Side-chain swaps in a minibinder against a HEAT repeat protein

The target is a HEAT repeat domain-containing protein from Bacteroidaceae.

Target sequence: MEDFKKALEGALGRKYIDIIVEQVAGAPGRFDSLYALTRHEETKIAWRAAWACEKLSILLPSLLMDKREELMLRAMQCPHGGTRRLLLNILHHLPVLKPVNATFFDFCLEGMLSPAESASGQAVCMKLAYDICLEEPELTGELEAYLENMEPEYYTAAVQCARNNILKKIRK

Starting binder sequence: SLESEEDAEEPEDFRAGLRREAAQVQARDPELKEITEALGPIALAEFLLEWQFEVEDEDEAEGILPGQ

The two are predicted to dock like this:
Amino acid sequence: MEDFKKALEGALGRKYIDIIVEQVAGAPGRFDSLYALTRHEETKIAWRAAWACEKLSILLPSLLMDKREELMLRAMQCPHGGTRRLLLNILHHLPVLKPVNATFFDFCLEGMLSPAESASGQAVCMKLAYDICLEEPELTGELEAYLENMEPEYYTAAVQCARNNILKKIRK
Amino acid sequence: SLESEEDAEEPEDFRAGLRREAAQVQARDPELKEITEALGPIALAEFLLEWQFEVEDEDEAEGILPGQ
């Protein structure tokens, strides 16, 4: 438990994230100690632990499947933008929980438009809203309306590209 | 997605904006010039979103204000 905390709290903590990911992949029983650190009171430790978990959501998604409902609730209440975006990325790498949470869908729609979210936060919210529409196609019209109402000059070129890509998928 | 046709249909404004954003990345991290110049528009957009995430979130987690 404390061995991951020590690696994550130092000046080189970011450089050890890939090492921690490899260690957990080789010994999945260590995942719980890493996951607990995502709630650490020190923002740097929590954020770095969440980043390791985000990488694991791609490599070993089974480790995070049971956490989806918790992560969804945490993301909606997380005040730290970096940690929130990592929790949302984890959810994007996993199958959508059913039944679909309408409050979370609305959170994603609001997040993709929010000037308080970073470009990456806006993009992951947009992608999650689309993931949800794949499970609940009746919501697609609402997502399309939100995407169409985004004024291009308020968003980066990268966000505009992500928007256009999702609109193409919806319209096909 | 259908990369070949959809990449060819990207508006010129997207490409010009993406190049400006990539130039900002390259100015901060010259090591990234080769990879950012090799990527097509969709892949470049995804790279830029990921890079902005790392830089802004790392500065925030370290207590560094943006632009310092």

All structures here are predicted, and every effect on binding is a computed judgement of the modelled interface, not a measurement.

The first candidate carries A45I, in the binder's fourth helix, where the alanine rests against target A158 and C161. Computed binding goes down, and the starting design remains the parent sequence. The altered binder cannot be placed reliably on the target, so its contacts are unknown. A branched side chain may be too bulky for a spot that fits a methyl group.

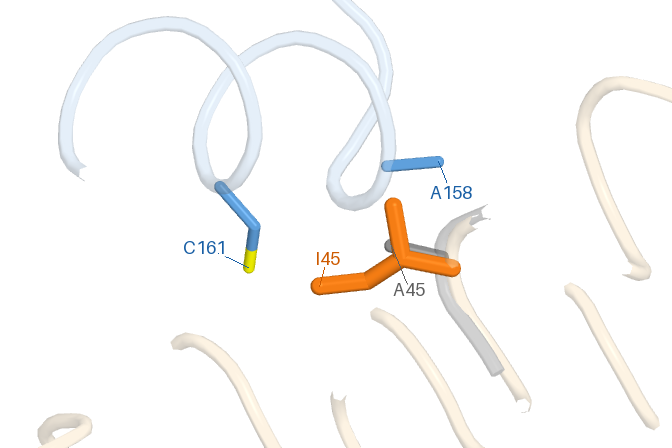
Binder swap A45I beside target A158 and C161, with the old side chain in gray, the new one in orange and target residues in blue. The close-ups each come from a single predicted structure, whose polar contacts are dashed; only those that persist from model to model count as bonds in the text.

In the binder's second helix, E21N replaces a glutamate that lies against target A157 and hydrogen bonds to its backbone. The candidate ranks lower and is set aside. It yields no dependable model of the complex, but a shorter, neutral side chain would plausibly struggle to keep that bond.

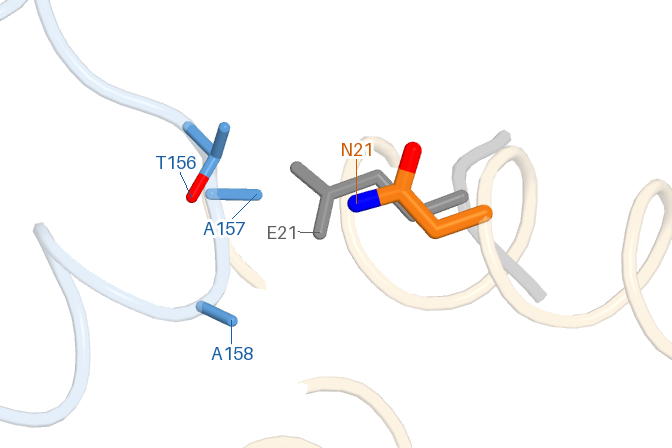
Binder swap E21N near target T156, A157 and A158.

D57N changes a fourth-helix aspartate that leans on target W47. The swap is expected to enhance affinity and enters the parent sequence. The binder shifts, with N57 touching target W47 and W51 and hydrogen bonding to target R85. Binder E56 also gains a salt bridge to that arginine and a hydrogen bond to target S118. A neutral amide probably costs less than a carboxylate to withdraw from water against the tryptophan rings.

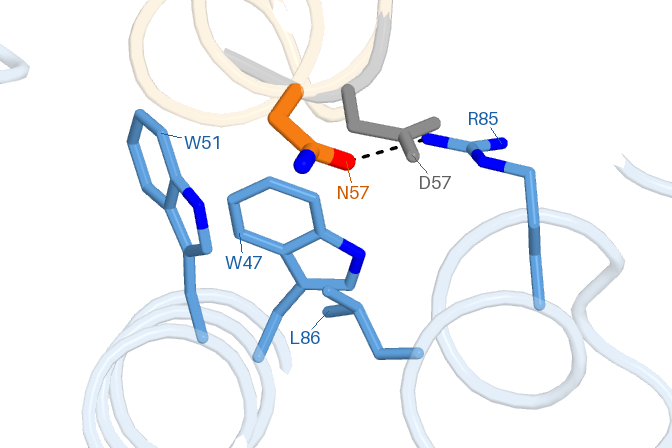
Binder swap D57N with target W47, W51, R85 and L86, the old binder overlaid on the new pose.

N57L then puts leucine in place of this asparagine, with its tryptophan contacts and its bond to target R85. Computed binding holds about level, so asparagine stays. The leucine meets target W47, W51, G82 and L86 but cannot make the hydrogen bond, and binder E56 loses its packing against target R85 and a bond to target S120. Added nonpolar contact may offset these losses, or the main need here may simply be an uncharged residue.

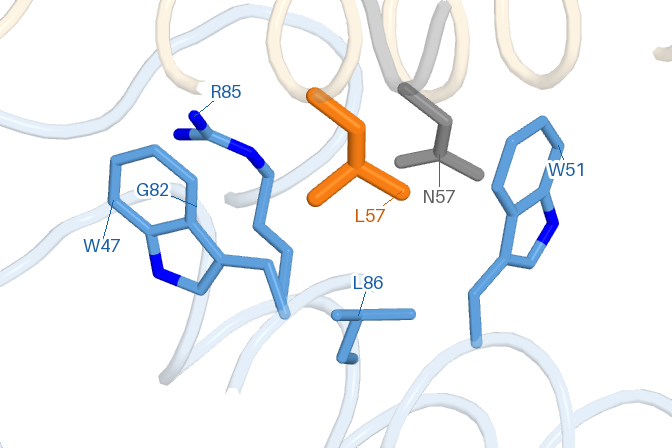
Binder swap N57L among target W47, W51, G82, R85 and L86.

E21M alters the glutamate that, in the current parent sequence, hydrogen bonds to the backbone of target A157 and A158. It is computed to be unfavorable and is dropped. Methionine touches target A158 without those bonds, and binder L48 loses contact with the same alanine. Since methionine has ample reach, the carboxylate's ability to accept hydrogen bonds is probably what is missed.

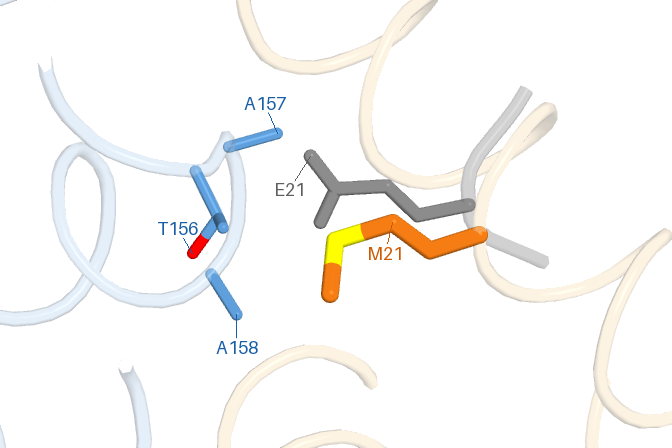
Binder swap E21M beside target T156, A157 and A158.

E50R reverses the charge of a fourth-helix residue that has no lasting contact with the target. Computed binding goes up, and the arginine is carried forward. It forms a salt bridge with target E54, although it also comes near the positive target K55. Elsewhere, binder Q52 reaches target A119, while binder F53 leaves target S120. Pairing with the target's glutamate apparently outweighs any repulsion from the lysine.

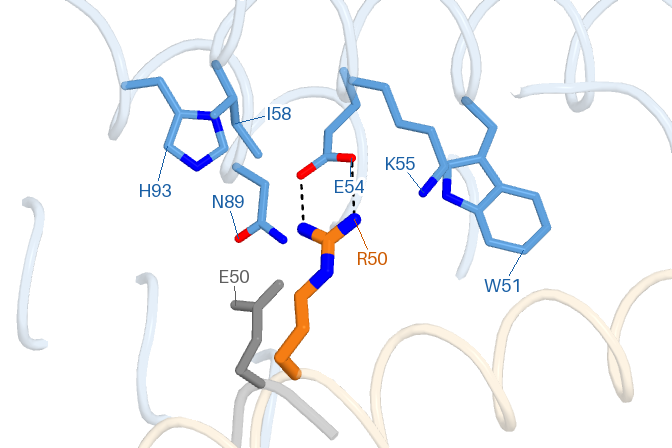
Binder swap E50R with target W51, E54, K55, I58, N89 and H93.

In the second helix, F14I replaces an aromatic ring lying on target Q160 and C161. This candidate ranks higher and becomes the parent sequence. Isoleucine keeps only the Q160 contact, but binder E10 now touches target C161 and pairs with target K168, while binder Q52 parts from target A119. The isoleucine's own contacts do not explain the gain; its smaller size may let neighbors settle against the target.

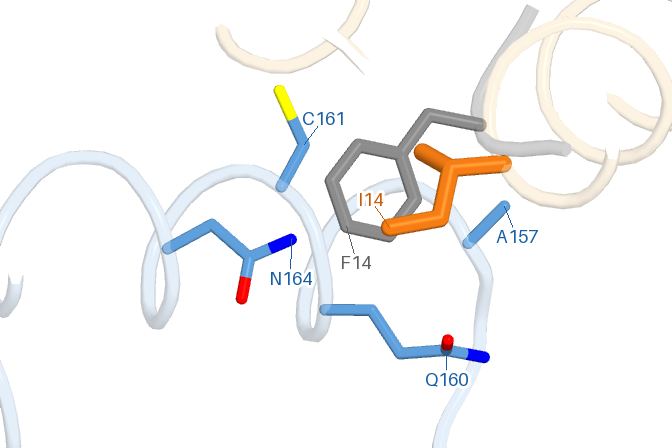
Binder swap F14I near target A157, Q160, C161 and N164.

E56N removes a fourth-helix glutamate that forms a salt bridge with target R85 and hydrogen bonds with target S118 and S120. Predicted affinity is essentially unchanged, and the glutamate is retained. The asparagine only grazes target R85 and S118, while binder N57 regains a hydrogen bond to that arginine. This may compensate, and polar contacts often yield little net benefit because they compete with water.

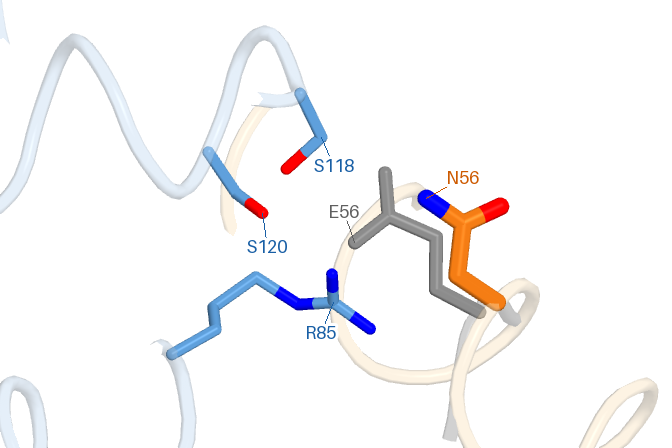
Binder swap E56N beside target R85, S118 and S120.

The next candidate combines E21F, at the glutamate bonded to the backbone of target A157 and A158, with E60Y, at a fourth-helix glutamate resting on target W47. The pair is expected to reduce affinity, and neither swap is kept. Binder F21 finds no stable partner, whereas Y60 lies against target W47 and G82. The lost backbone bonds are the likelier cause, given the other swaps at position 21, but the tyrosine's effect is not isolated.

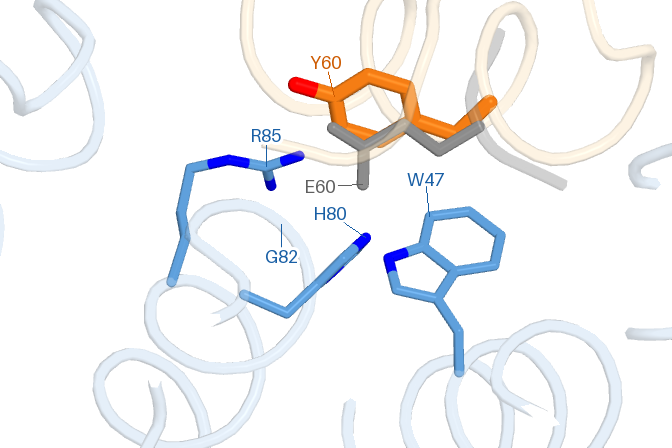
Binder swap E60Y with target W47, H80, G82 and R85.

G67E adds a side chain in the loop at the binder's C-terminal end, where glycine makes no persistent target contact. The candidate ranks alongside the parent sequence and is not adopted. The glutamate touches target G81 and hydrogen bonds to its backbone, and binder I14 picks up target C161. The cost of ordering a flexible tail may cancel what these contacts provide.

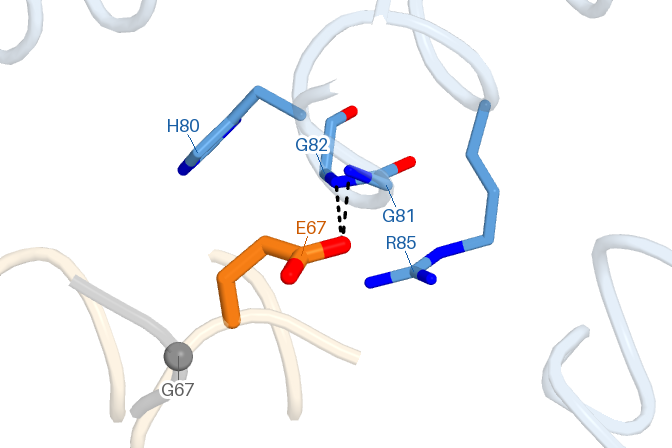
Binder swap G67E near target H80, G81, G82 and R85, the old binder overlaid on the new pose.

E10V and L48I are made together. Binder E10, in a loop, touches target C161 and pairs with target K168, while binder L48, in the fourth helix, only brushes target A158. The combination is computed to be favorable, and both swaps join the parent sequence. Valine keeps the C161 contact without the salt bridge, and isoleucine settles onto A158. Binder I14 also gains target C161, and binder E21 gains target T156. A closer nonpolar fit is a reasonable explanation, though neither swap can be credited alone.

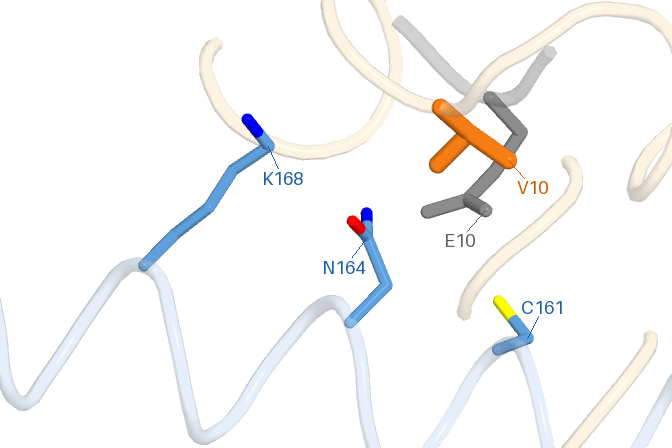
Binder swap E10V beside target C161, N164 and K168.

R50L exchanges the arginine that pairs with target E54, close to target K55, for a nonpolar residue. Computed binding goes down, so arginine stays. Leucine makes no consistent contact with the target. Like the original glutamate, it cannot supply the salt bridge, which supports that pairing as the source of arginine's advantage.

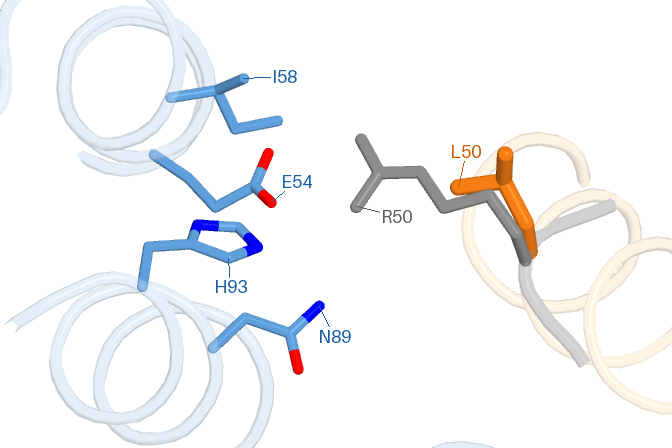
Binder swap R50L with target E54, I58, N89 and H93.

E60T shortens a residue that now lies on target W47 and hydrogen bonds to target H80. No clear change in affinity is expected, and the parent sequence stands. Threonine keeps the tryptophan contact and gives up the bond, suggesting that the link to the histidine adds little.

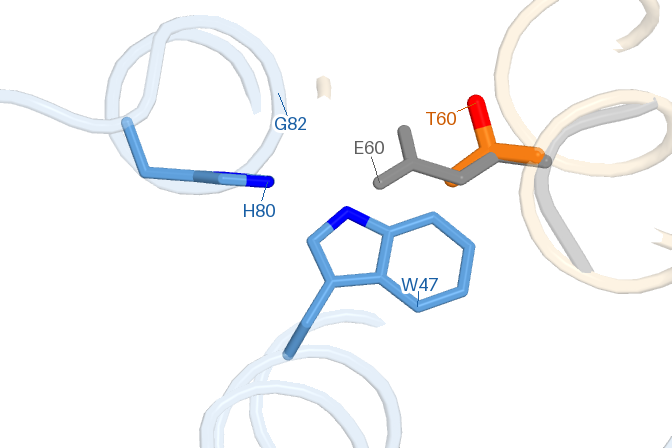
Binder swap E60T near target W47, H80 and G82.

In the binder's first helix, E9S replaces a glutamate that lies along target K168 and forms a salt bridge with it. The candidate ranks about the same and is not taken forward. Serine still touches the lysine, so the charge pairing appears dispensable.

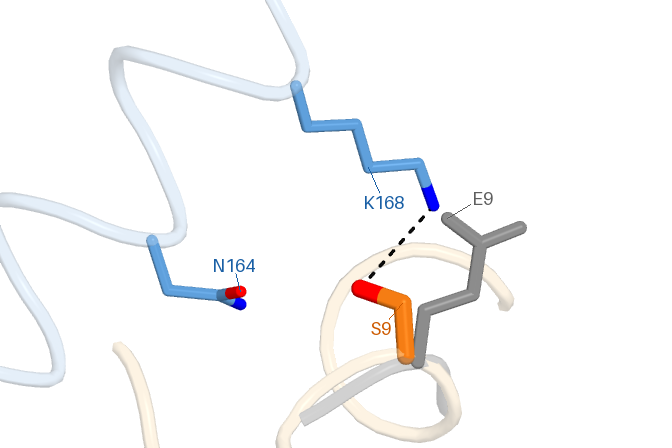
Binder swap E9S beside target N164 and K168.

A45W places the largest side chain where alanine meets target A158 and C161. It is expected to reduce affinity, and alanine is kept. Tryptophan spreads over target K127, A158, C161, A162 and N165, but binder E46 loses its salt bridge with target K127, and binder E21 loses touch with target T156. As may be true of isoleucine here, the extra bulk seems to disturb a close fit, despite the wider contact.

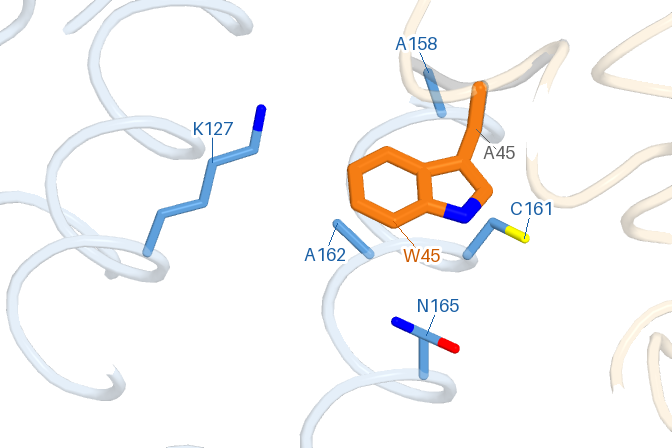
Binder swap A45W among target K127, A158, C161, A162 and N165.

E58V changes a fourth-helix glutamate that sits against target R14 and W51 and forms a salt bridge with the arginine. Computed binding scarcely moves, leaving the parent sequence as it is. Valine touches both target residues, which suggests that covering this surface is enough without the charge.

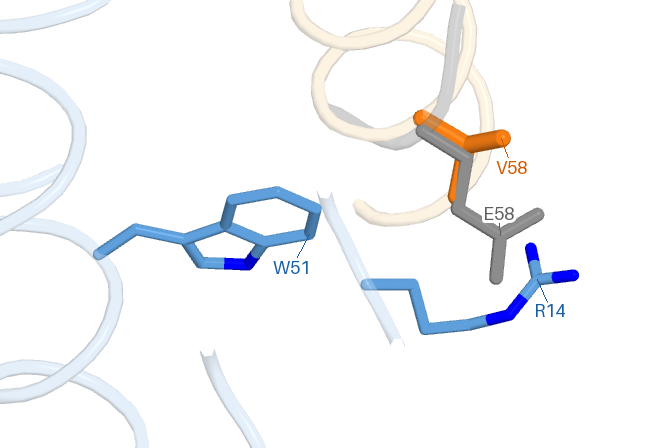
Binder swap E58V with target R14 and W51.

E9Y and E58M together replace the glutamates paired with target K168 and R14, respectively. The combination is computed to be roughly neutral, and both glutamates remain. Tyrosine lies against target K168 and makes a backbone hydrogen bond with target N164, while methionine covers target R14 and W51. As with the single swaps at these positions, neither salt bridge seems essential.

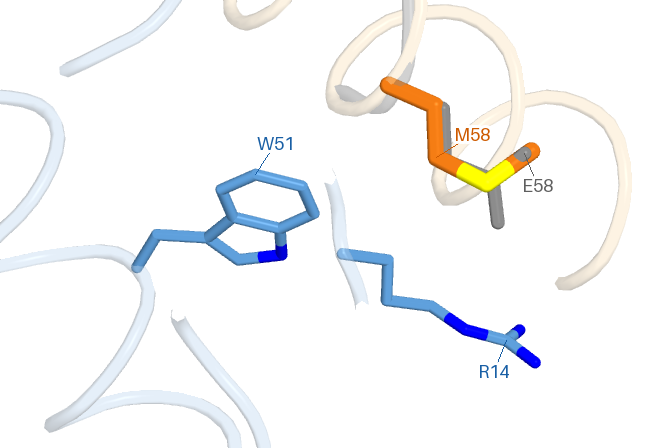
Binder swap E58M beside target R14 and W51.

Another candidate pairs E21W with L49K. Binder E21 touches target T156 and A157 and bonds to the backbone of A157 and A158, while binder L49, in the fourth helix, nestles among target A119, A123 and A158. The candidate ranks far lower and is discarded. Tryptophan retains only the T156 contact, and lysine merely skims A123 and A158. Binder V10 loses target C161, and binder L18 and I48 lose target A158, although binder F53 gains target S120 and binder E60 pairs with target R85. Removing the backbone bonds while putting a charge among alanines probably loosens the whole patch, but the share due to each swap is unknown.

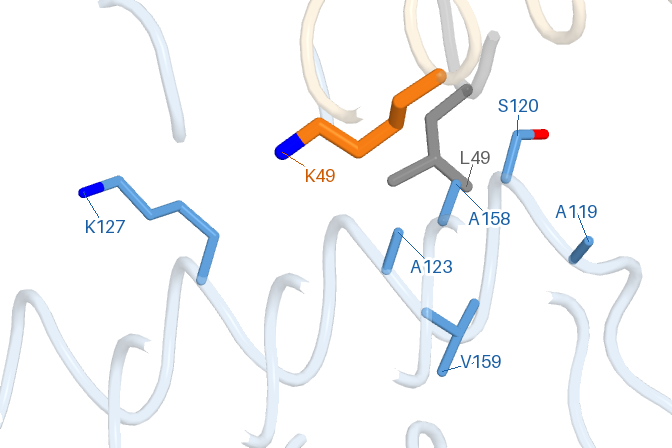
Binder swap L49K among target A119, S120, A123, K127, A158 and V159.

The best design overall carries E10V, F14I, L48I, E50R and D57N. It ranks far higher than the starting binder, and its interface is predicted with confidence.

Final binder sequence: SLESEEDAEVPEDIRAGLRREAAQVQARDPELKEITEALGPIALAEFILRWQFEVENEDEAEGILPGQ

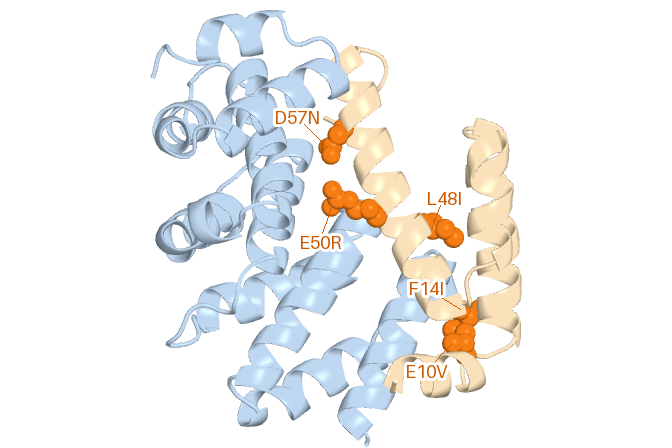
The whole final complex, with the target in pale blue, the binder in pale orange and side chains that differ from the start as orange spheres.

The predictions favor a binder that fits aliphatic side chains closely over the target surface formed by A119, A123, A157, A158, Q160 and C161. Binder V10, I14, L18, A45, I48 and L49 do this, with position 45 best left small. Among polar residues, they favor glutamate at binder position 21, bonded to the backbone of target A157 and A158, and arginine at position 50, paired with target E54. Position 57 is best uncharged against target W47 and W51, with asparagine and leucine serving about equally. Binder E46 pairs with target K127, and binder F53 lies on target E54, R85, L86 and N89, though neither is tested by a swap.

Binder positions 9, 56, 58, 60 and 67 accept at least some changes with little computed effect. The predictions argue against bulk at position 45, aspartate at 57, and giving up the glutamate at 21 or the arginine at 50. A charge at position 49 is probably also best avoided, although that evidence comes only from a double swap.